# Side-chain chemistry of a nanobody modelled against the DjlA N-terminal domain

A largely helical protein surface that mixes hydrophobic and charged side chains poses a problem of balance: a binder has to cover the nonpolar groups without depriving the polar ones of water or a partner. The surface studied here belonged to a co-chaperone DjlA N-terminal domain-containing protein from Burkholderia, and the binder was a nanobody (VHH).

Target sequence: MRSYPQNSPQAAARIVALMLVADGHVDRREEQVIEALDVYGQLGLDAAQFARIMKDLHEDRQTSHFHATSHLGATTVNMLTHEIDAPILRRKVLQLCFAVIAADGFLADGEIETIRLILNAWAPSST

Starting nanobody: QVQLQESGGGLVQPGGSLRLSCAASGTVSDYTLMGWYRQAPGKERELVASILSDFGTNYAESVEGRFTISRDNVKNTLYLQMNSLKPEDTAMYYCRDFVSDSWGQGTQVTVSS

The two are predicted to dock like this:
Amino acid sequence: MRSYPQNSPQAAARIVALMLVADGHVDRREEQVIEALDVYGQLGLDAAQFARIMKDLHEDRQTSHFHATSHLGATTVNMLTHEIDAPILRRKVLQLCFAVIAADGFLADGEIETIRLILNAWAPSST
Amino acid sequence: QVQLQESGGGLVQPGGSLRLSCAASGTVSDYTLMGWYRQAPGKERELVASILSDFGTNYAESVEGRFTISRDNVKNTLYLQMNSLKPEDTAMYYCRDFVSDSWGQGTQVTVSS
Repeated sequence: MRSYPQNSPQAAARIVALMLVADGHVDRREEQVIEALDVYGQLGLDAAQFARIMKDLHEDRQTSHFHATSHLGATTVNMLTHEIDAPILRRKVLQLCFAVIAADGFLADGEIETIRLILNAWAPSST
Repeated sequence: QVQLQESGGGLVQPGGSLRLSCAASGTVSDYTLMGWYRQAPGKERELVASILSDFGTNYAESVEGRFTISRDNVKNTLYLQMNSLKPEDTAMYYCRDFVSDSWGQGTQVTVSS
């Protein structure tokens, strides 16, 4: 996985993009929701920059030890979520992730697992 | 772990209303992803509504505009306000905390004349 600057638009957008590939399927409705919600504009990016982040994420998952959808573990989530520590940005990312996965009115198991890992990475420890 | 307790189910006439509650206890995170499921006899359990903290809600198409999910952070209680109830809403209703992957035991809702 390549590194992005701490709390950068690219780091935030990559986490949202991860939700799009979490269940192994990206459908046209999810793409339409991204445009309708202005996901990339809310993160300070344009459509071309977001498309580059999607492409780079896809390439990084194919060329690393980290497997894509079938073995996406806490290590991968921890790497990506460590780039975001600003509370306001974390809330924005979570809001966008939820909007994207809710687009078809159905929460797939892969999407649920990925958002659970993100929430656990950003939750205060209770132990 | 989170412990979940549903209540508020019952028998109601078509067109009526019910408010389900799900009290959460135990270790609760600052971020909440919770939902209501239902299971009618002989059918698969289905997601009815979900909520991510104060960021968003989502509803099954069959209940959109009739049901409202909400949470009281002070009481650590998840609610499902069910209006304009129909016989097809008859089911056992469960709450789920996605973060801990915890389920309640369910509360029965029966809609009949």

All structures and effects on binding were a prediction model's estimates, presumably reasonable but never measured. Numbering ran sequentially along each chain, not by an antibody scheme. A script made each candidate by mutating the parent sequence, the best design up to that point.

Initially, nanobody Tyr31, Leu33 and Leu52 covered a patch formed by target Leu94, Phe98 and Leu119, while nanobody Asp54 formed a salt bridge with target Arg91. Both chains had a phenylalanine at position 98.

## 1. p.Asp30Asn, p.Tyr31Leu and p.Leu52Phe

Combining p.Asp30Asn and p.Tyr31Leu in CDR1 with p.Leu52Phe in CDR2 left the prediction about level, and the parent sequence was kept. The nanobody shifted, and position 30 lost a faint contact with target Pro124. Leu31 no longer met target Leu94 and Leu119 steadily, whereas Phe52 retained both, along with target Phe98. The larger side chain at 52 may have offset the smaller one at 31.

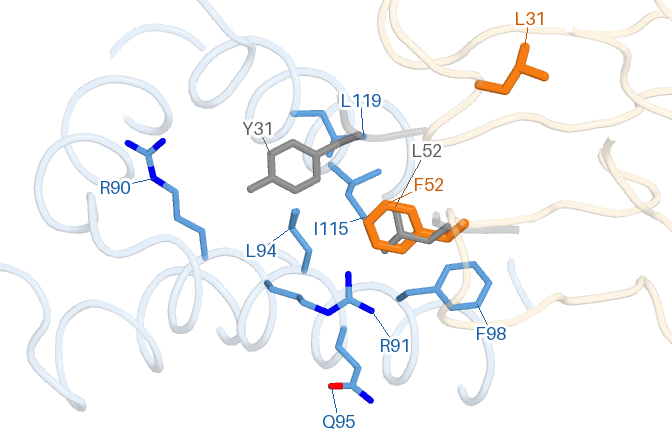
Mutations p.Leu52Phe and p.Tyr31Leu near target Leu94, Phe98 and Leu119, with old side chains gray, new ones orange and target residues blue. Here and below, any dashes link polar atoms that lie close in one sampled model; the description keeps to bonds found in a majority of the models.

## 2. p.Phe55Asp and p.Thr57Val

With p.Phe55Asp and p.Thr57Val in CDR2, the candidate came out far behind in the prediction. Phe55 had rested against target Arg91, Leu94 and Gln95, and Thr57 had grazed target Phe98; the mutant could not be placed reliably. Burying a carboxylate beside Leu94 was plausibly costly despite the nearby arginine, although neither mutation was tested alone.

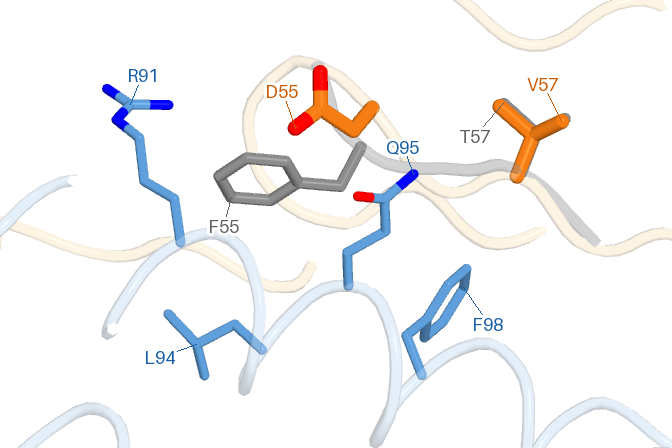
Mutations p.Phe55Asp and p.Thr57Val, overlaid on the parent pose, with target Arg91, Leu94, Gln95 and Phe98.

## 3. p.Thr27Pro, p.Phe55Arg and p.Val99Thr

Together, p.Thr27Pro (CDR1), p.Phe55Arg (CDR2) and p.Val99Thr (CDR3) were predicted to destabilize the complex severely. No trustworthy arrangement emerged. Arginine at 55 would have brought a like charge toward target Arg91, and threonine would have added a hydroxyl where Val99 met target Leu119. Thr27 had no stable contact, though proline could have altered its loop.

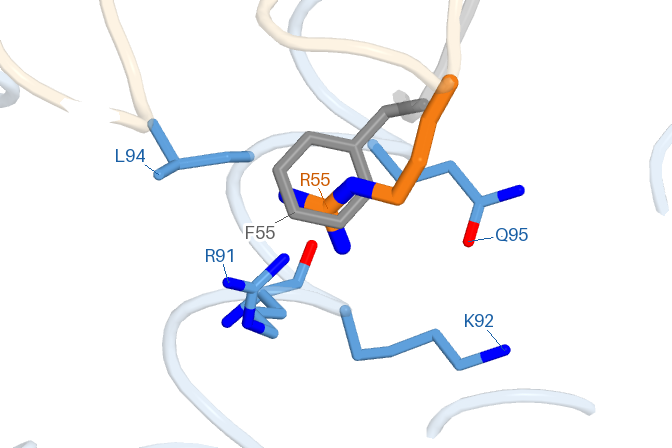
Mutation p.Phe55Arg, superimposed on the parent pose, beside target Arg91, Lys92, Leu94 and Gln95.

## 4. p.Phe98Glu and p.Val99Ser

The CDR3 mutations p.Phe98Glu and p.Val99Ser made little difference to predicted binding and were not adopted. Nanobody Phe98 and Val99 had lain against target Ile112 and Leu119, respectively; their polar replacements only brushed these residues and target Arg116 and Asn120. The pose shifted and framework Leu47 reached target Ile112, perhaps compensating for the lost packing.

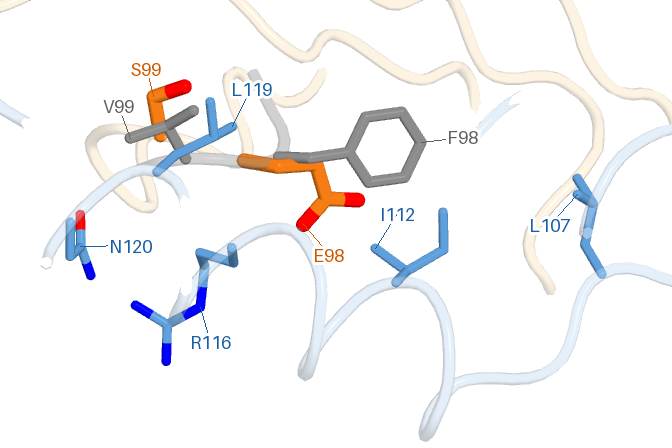
Mutations p.Phe98Glu and p.Val99Ser with target Ile112, Arg116, Leu119 and Asn120.

## 5. p.Thr57Leu and p.Val99Asp

The candidate carrying p.Thr57Leu in CDR2 and p.Val99Asp in CDR3 was expected to be a much weaker binder. Its placement was uncertain. Since serine at 99 had been tolerated in candidate 4, losing valine seemed an insufficient explanation. A full charge beside target Leu119, or extra bulk at 57 near target Phe98, was a likelier cause.

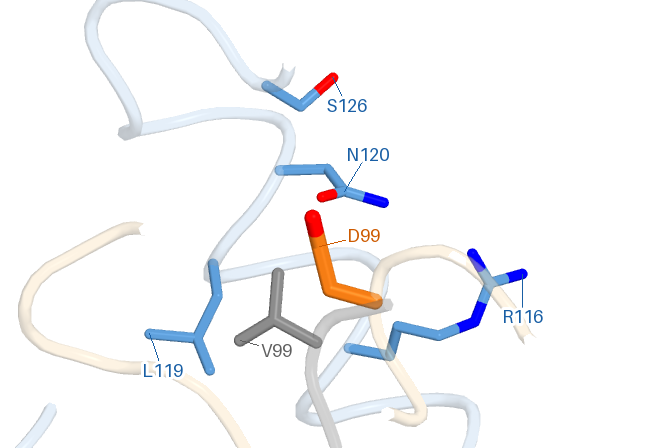
Mutation p.Val99Asp near target Arg116, Leu119 and Asn120.

## 6. p.Ser50Leu, p.Gly56Ile and p.Val99Asp

When p.Ser50Leu and p.Gly56Ile in CDR2 accompanied p.Val99Asp, the modelled interface deteriorated sharply, leaving no dependable pose. Ser50 had skimmed target Phe98 and Leu107, and Gly56 the same phenylalanine. Large aliphatic groups may have crowded that ring, but the aspartate shared with candidate 5 could equally have been responsible.

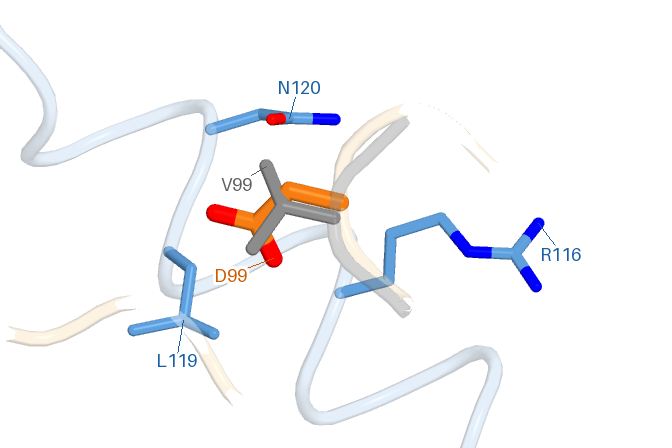
Mutation p.Val99Asp, laid onto the parent pose, with target Arg116, Leu119 and Asn120.

## 7. p.Phe55Leu

The single CDR2 mutation p.Phe55Leu came out ahead in the prediction and entered the parent sequence. Where phenylalanine had contacted target Arg91, Leu94 and Gln95, leucine leaned on Arg91 and hydrogen-bonded through its backbone to Gln95. Nanobody Asn58 also gained a hydrogen bond to the backbone of target Ala102. A smaller, still nonpolar side chain may have let the loop settle more comfortably.

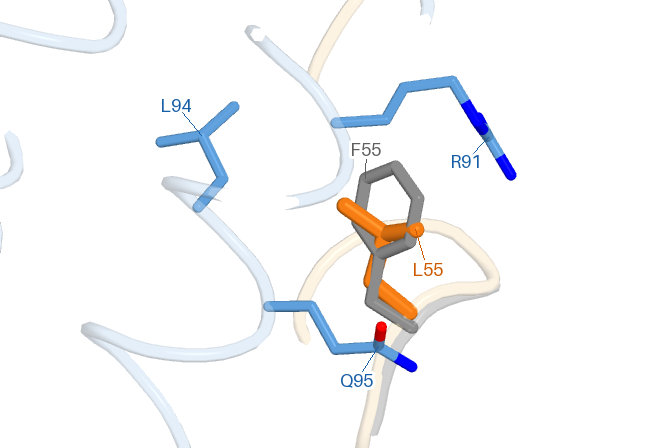
Mutation p.Phe55Leu beside target Arg91, Leu94 and Gln95.

## 8. p.Tyr31Leu, p.Leu52Phe and p.Phe98Leu

Introducing p.Tyr31Leu, p.Leu52Phe and p.Phe98Leu, one in each CDR, was predicted to destabilize the complex greatly. The binding mode became indeterminate. Tyr31 had spanned target Arg91, Leu94, Leu119 and Trp122, Leu52 had covered the central hydrophobic patch, and nanobody Phe98 had met target Leu107 and Ile112. The first two mutations had been tolerated in candidate 1, so reshaping all three sites, now alongside Leu55, may have left too little support.

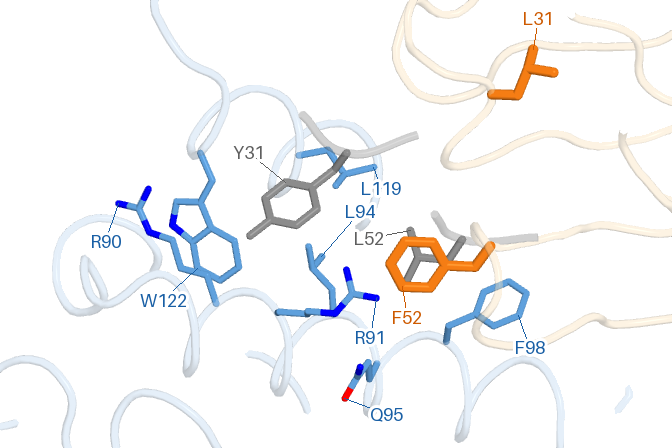
Mutations p.Leu52Phe and p.Tyr31Leu among target Arg91, Leu94, Phe98, Leu119 and Trp122.

## 9. p.Tyr31Asn, p.Leu33Pro and p.Phe98Leu

A far weaker binder was expected from p.Tyr31Asn and p.Leu33Pro in CDR1 with p.Phe98Leu in CDR3. The model could not settle on a complex. All three parental side chains had supplied nonpolar contact, Leu33 to target Phe98, Ile115 and Leu119. Shrinking them probably uncovered much of that surface, and proline, lacking a backbone NH, may also have disturbed the fold.

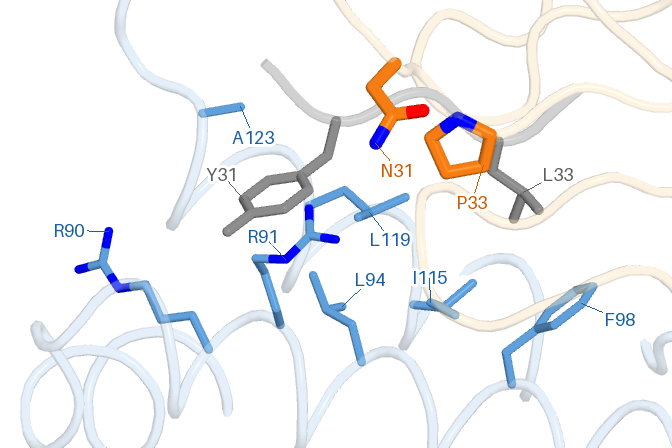
Mutations p.Tyr31Asn and p.Leu33Pro, overlaid on the parent pose, with target Leu94, Phe98, Ile115 and Leu119.

## 10. p.Asp30Asn and p.Arg96Met

Pairing p.Asp30Asn in CDR1 with p.Arg96Met in CDR3 gave a near tie in the prediction, so the parent sequence stood. Asn30 gained contact with target Pro124, while position 96 gave up a marginal one with target Ile112. The backbone hydrogen bond from Leu55 to target Gln95 also disappeared; gains and losses may have cancelled.

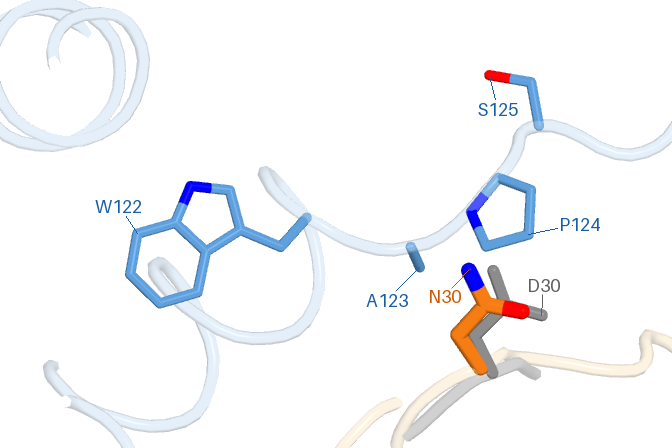
Mutation p.Asp30Asn near target Trp122, Ala123, Pro124 and Ser125.

## 11. p.Val28Ile and p.Leu55Phe

With p.Val28Ile in CDR1 and the CDR2 reversion p.Leu55Phe, the modelled interface deteriorated. Phe55 regained its former contacts, but Ser50 lost its packing against target Phe98, Asn58 its hydrogen bond to target Ala102, and position 28 its light touch on target Ser126. This agreed with candidate 7 in favoring leucine at 55, although Ile28 may have contributed.

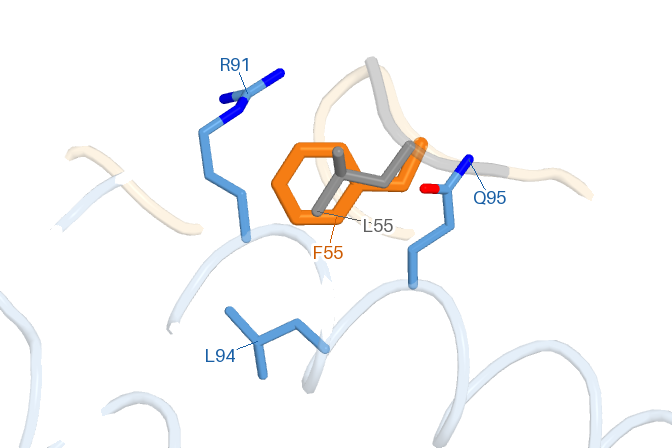
Mutation p.Leu55Phe beside target Arg91, Leu94 and Gln95.

## 12. p.Asp30Leu and p.Ile51Val

Mutations p.Asp30Leu in CDR1 and p.Ile51Val in CDR2 were predicted to stabilize the complex, and both were carried forward. Asp30 had lacked a steady partner, whereas Leu30 lay against target Ala123. Tyr31 joined it there, and Ser29 hydrogen-bonded to that alanine's backbone. Packing of Tyr31 with target Trp122 and of Ser50 with target Phe98 was lost. Because position 51 only grazed target Phe98 before and after, the CDR1 mutation seemed the likelier contributor, though it was not isolated.

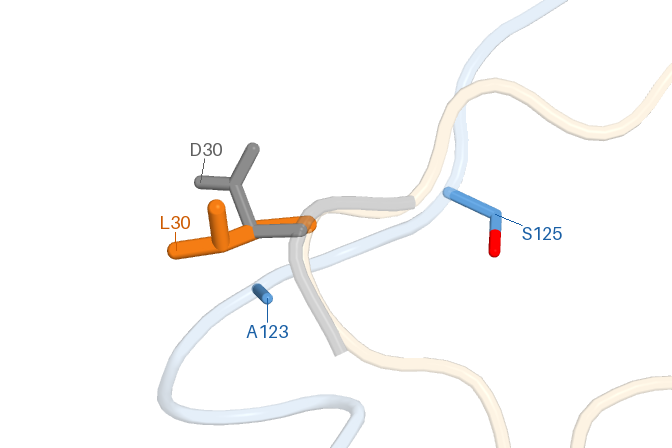
Mutation p.Asp30Leu with target Ala123 and Ser125.

## 13. p.Ser29Leu

In CDR1, p.Ser29Leu left expected binding essentially unchanged and was not retained. Nonpolar contact with target Ala123 replaced the hydrogen bond, Leu30 reached target Pro124, and Tyr31 exchanged target Ala123 for Trp122. This rim of the site apparently accepted either chemistry.

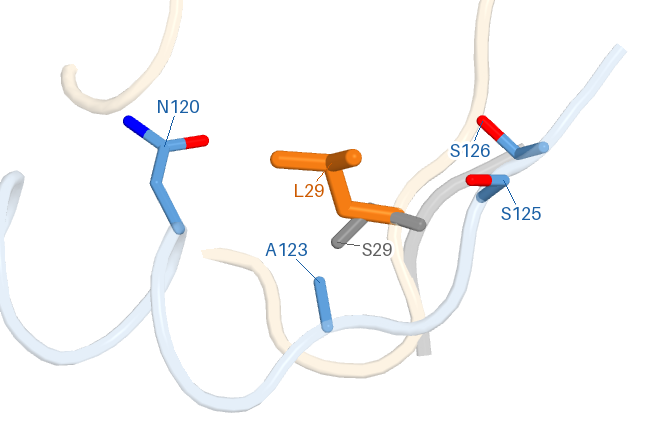
Mutation p.Ser29Leu near target Asn120, Ala123, Ser125 and Ser126.

## 14. p.Ser29Thr, p.Ser50Lys and p.Gly56Ile

The candidate with p.Ser29Thr in CDR1 and p.Ser50Lys and p.Gly56Ile in CDR2 fell far behind in the prediction, with no credible docking geometry. Threonine preserved a hydroxyl like the one that had bonded to target Ala123, so suspicion fell on the bulk and charge introduced beside target Phe98. As in candidate 6, positions 50 and 56 changed together and their effects could not be separated.

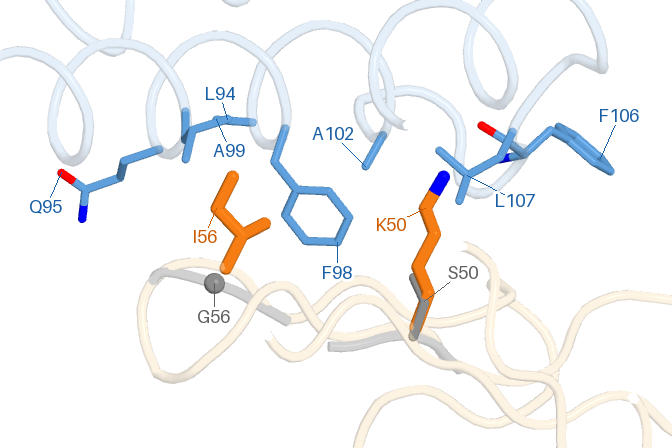
Mutations p.Ser50Lys and p.Gly56Ile, superimposed on the parent pose, with target Phe98, Ala102 and Leu107.

## 15. p.Val28Thr and p.Ser29Gly

The CDR1 pair p.Val28Thr and p.Ser29Gly was roughly neutral in the prediction and was set aside. Thr28 brushed target Ser126 as valine had. Gly29 lost the hydrogen bond and only skimmed target Ala123 and Pro124, suggesting that this peripheral bond offered little advantage over bonding to water.

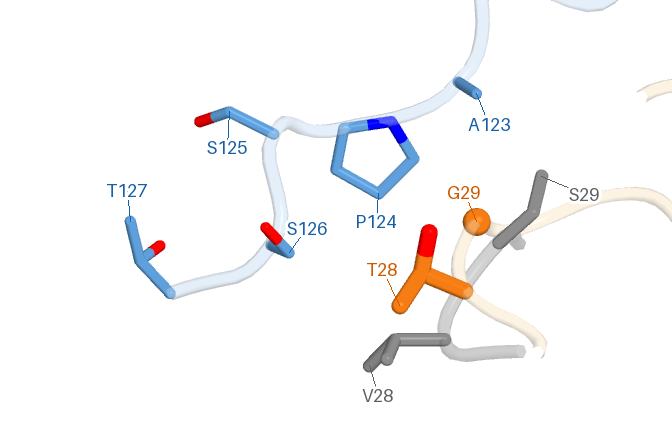
Mutations p.Ser29Gly and p.Val28Thr along target Ala123 through Thr127.

## 16. p.Thr27Ile

On its own, p.Thr27Ile in CDR1 was predicted neither to stabilize nor to destabilize the complex, and the parent sequence remained. Neither side chain engaged the target consistently. Ser29 and Tyr31 lost their interactions with target Ala123, again implying that these were dispensable.

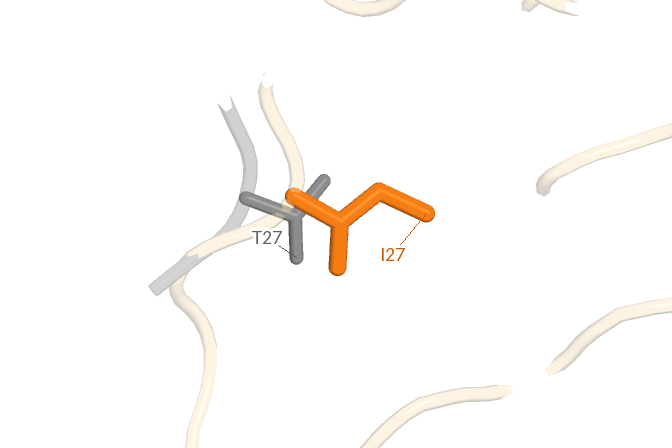
Mutation p.Thr27Ile, with no target residue near enough to draw.

## 17. p.Gly26Gln, p.Thr27Ile and p.Asn58Ser

With p.Gly26Gln and p.Thr27Ile in CDR1 and p.Asn58Ser in CDR2, the modelled interface improved, and this candidate became the parent sequence. Ser58 kept asparagine's contacts with target Phe98 and Ala102 and hydrogen-bonded to the Ala102 backbone, which Asn58 by then no longer did. The shorter side chain may have fitted that bond better. Positions 26 and 27 had no lasting target contact, but an indirect effect on loop shape remained possible.

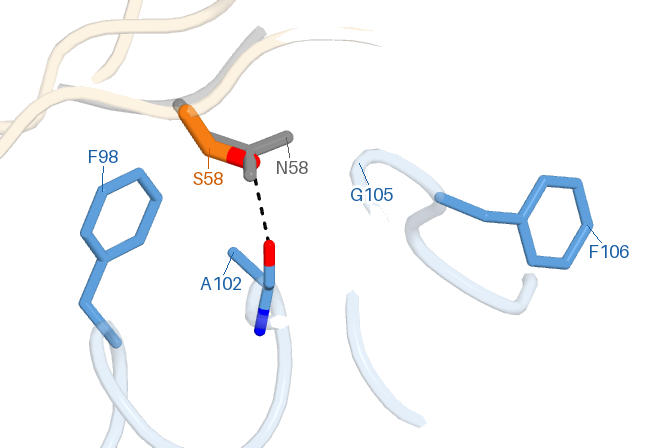
Mutation p.Asn58Ser with target Phe98, Ala102, Gly105 and Phe106.

## 18. p.Asp54Asn and p.Ser58Lys

The CDR2 mutations p.Asp54Asn and p.Ser58Lys were expected to yield a much weaker binder. Neutral Asn54 lost the salt bridge to target Arg91. Lys58 still contacted target Phe98 and Ala102 but lacked the hydrogen bond, and framework Leu47 lost contact with target Phe106. Removing polar anchors at both ends of this segment probably explained the decline, in unknown proportions.

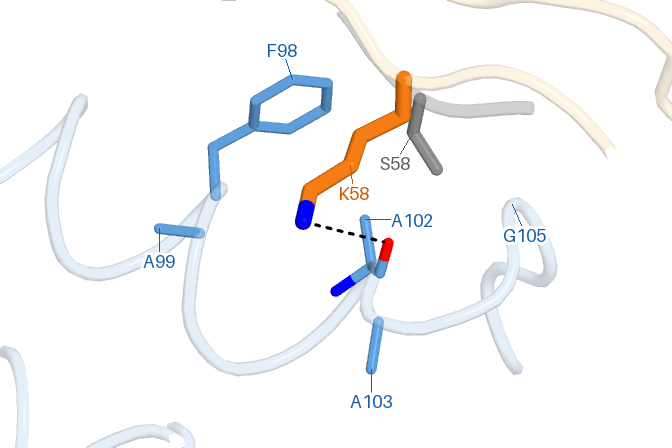
Mutation p.Ser58Lys near target Phe98, Ala102 and Gly105.

## 19. p.Asp101Glu

The conservative CDR3 mutation p.Asp101Glu came out about even in the prediction and was not kept. Glu101 maintained contact with target Arg116 and added a salt bridge to it, while nanobody Arg96 no longer lay close to that like charge. However, the longer side chain also approached target Glu113, and this repulsion may have cancelled the benefit.

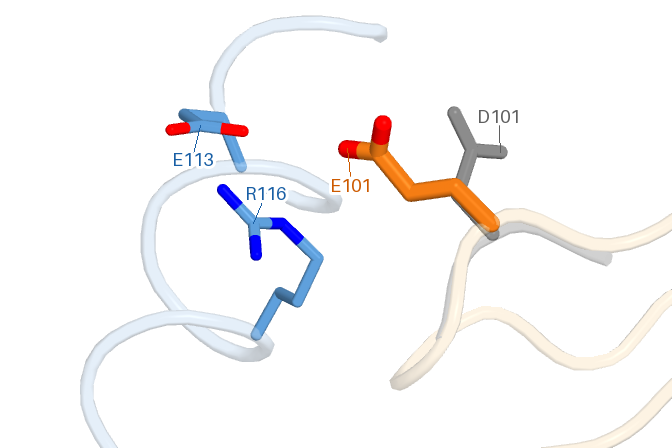
Mutation p.Asp101Glu with target Glu113 and Arg116.

## The resulting design and the preferences of the site

Candidate 17 was the best overall, coming out far ahead of the starting nanobody in the prediction, with a confidently modelled interface. It carried p.Gly26Gln, p.Thr27Ile, p.Asp30Leu, p.Ile51Val, p.Phe55Leu and p.Asn58Ser.

Final sequence: QVQLQESGGGLVQPGGSLRLSCAASQIVSLYTLMGWYRQAPGKERELVASVLSDLGTSYAESVEGRFTISRDNVKNTLYLQMNSLKPEDTAMYYCRDFVSDSWGQGTQVTVSS

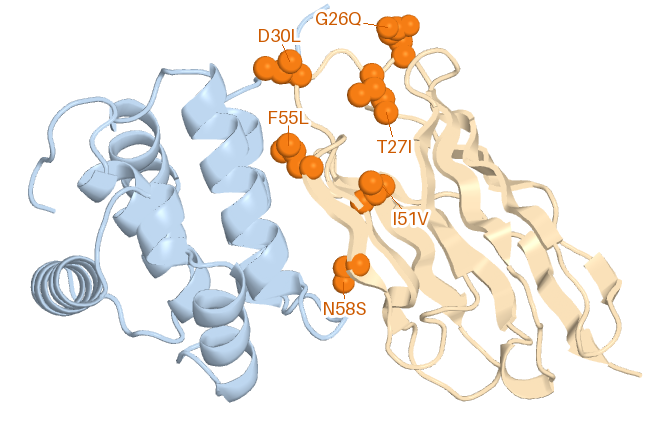
The whole final complex, with the target pale blue, the nanobody pale orange and side chains differing from the start as orange spheres.

The predictions favored a hydrophobic center, with nanobody Tyr31, Leu33 and Leu52 covering target Leu94, Phe98 and Leu119. Framework Leu47 extended it over target Phe106 and Leu107. Nanobody Phe98 and Val99 added contact with target Leu107, Ile112 and Leu119, although one polar pair was tolerated in their place.

Around that center, the favored CDR2 had an acid at 54 facing target Arg91, leucine rather than phenylalanine at 55, and a small hydrogen-bond donor at 58 for the target Ala102 backbone. Leucine at 30 accompanied a gain, though its contact with target Ala123 was not evident in the final model. Of these preferences, only that at 55 was isolated by a single mutation. Position 29 accepted varied side chains, and an added salt bridge at 101 brought no net predicted gain.

The predictions argued against charge at 55, aspartate at 99, bulky residues at 50 and 56, replacing Asp54 and Ser58 together, and reshaping hydrophobic contacts at 31 and 98 along with 33 or 52. Each of these cautions rested on mutations tested in combination.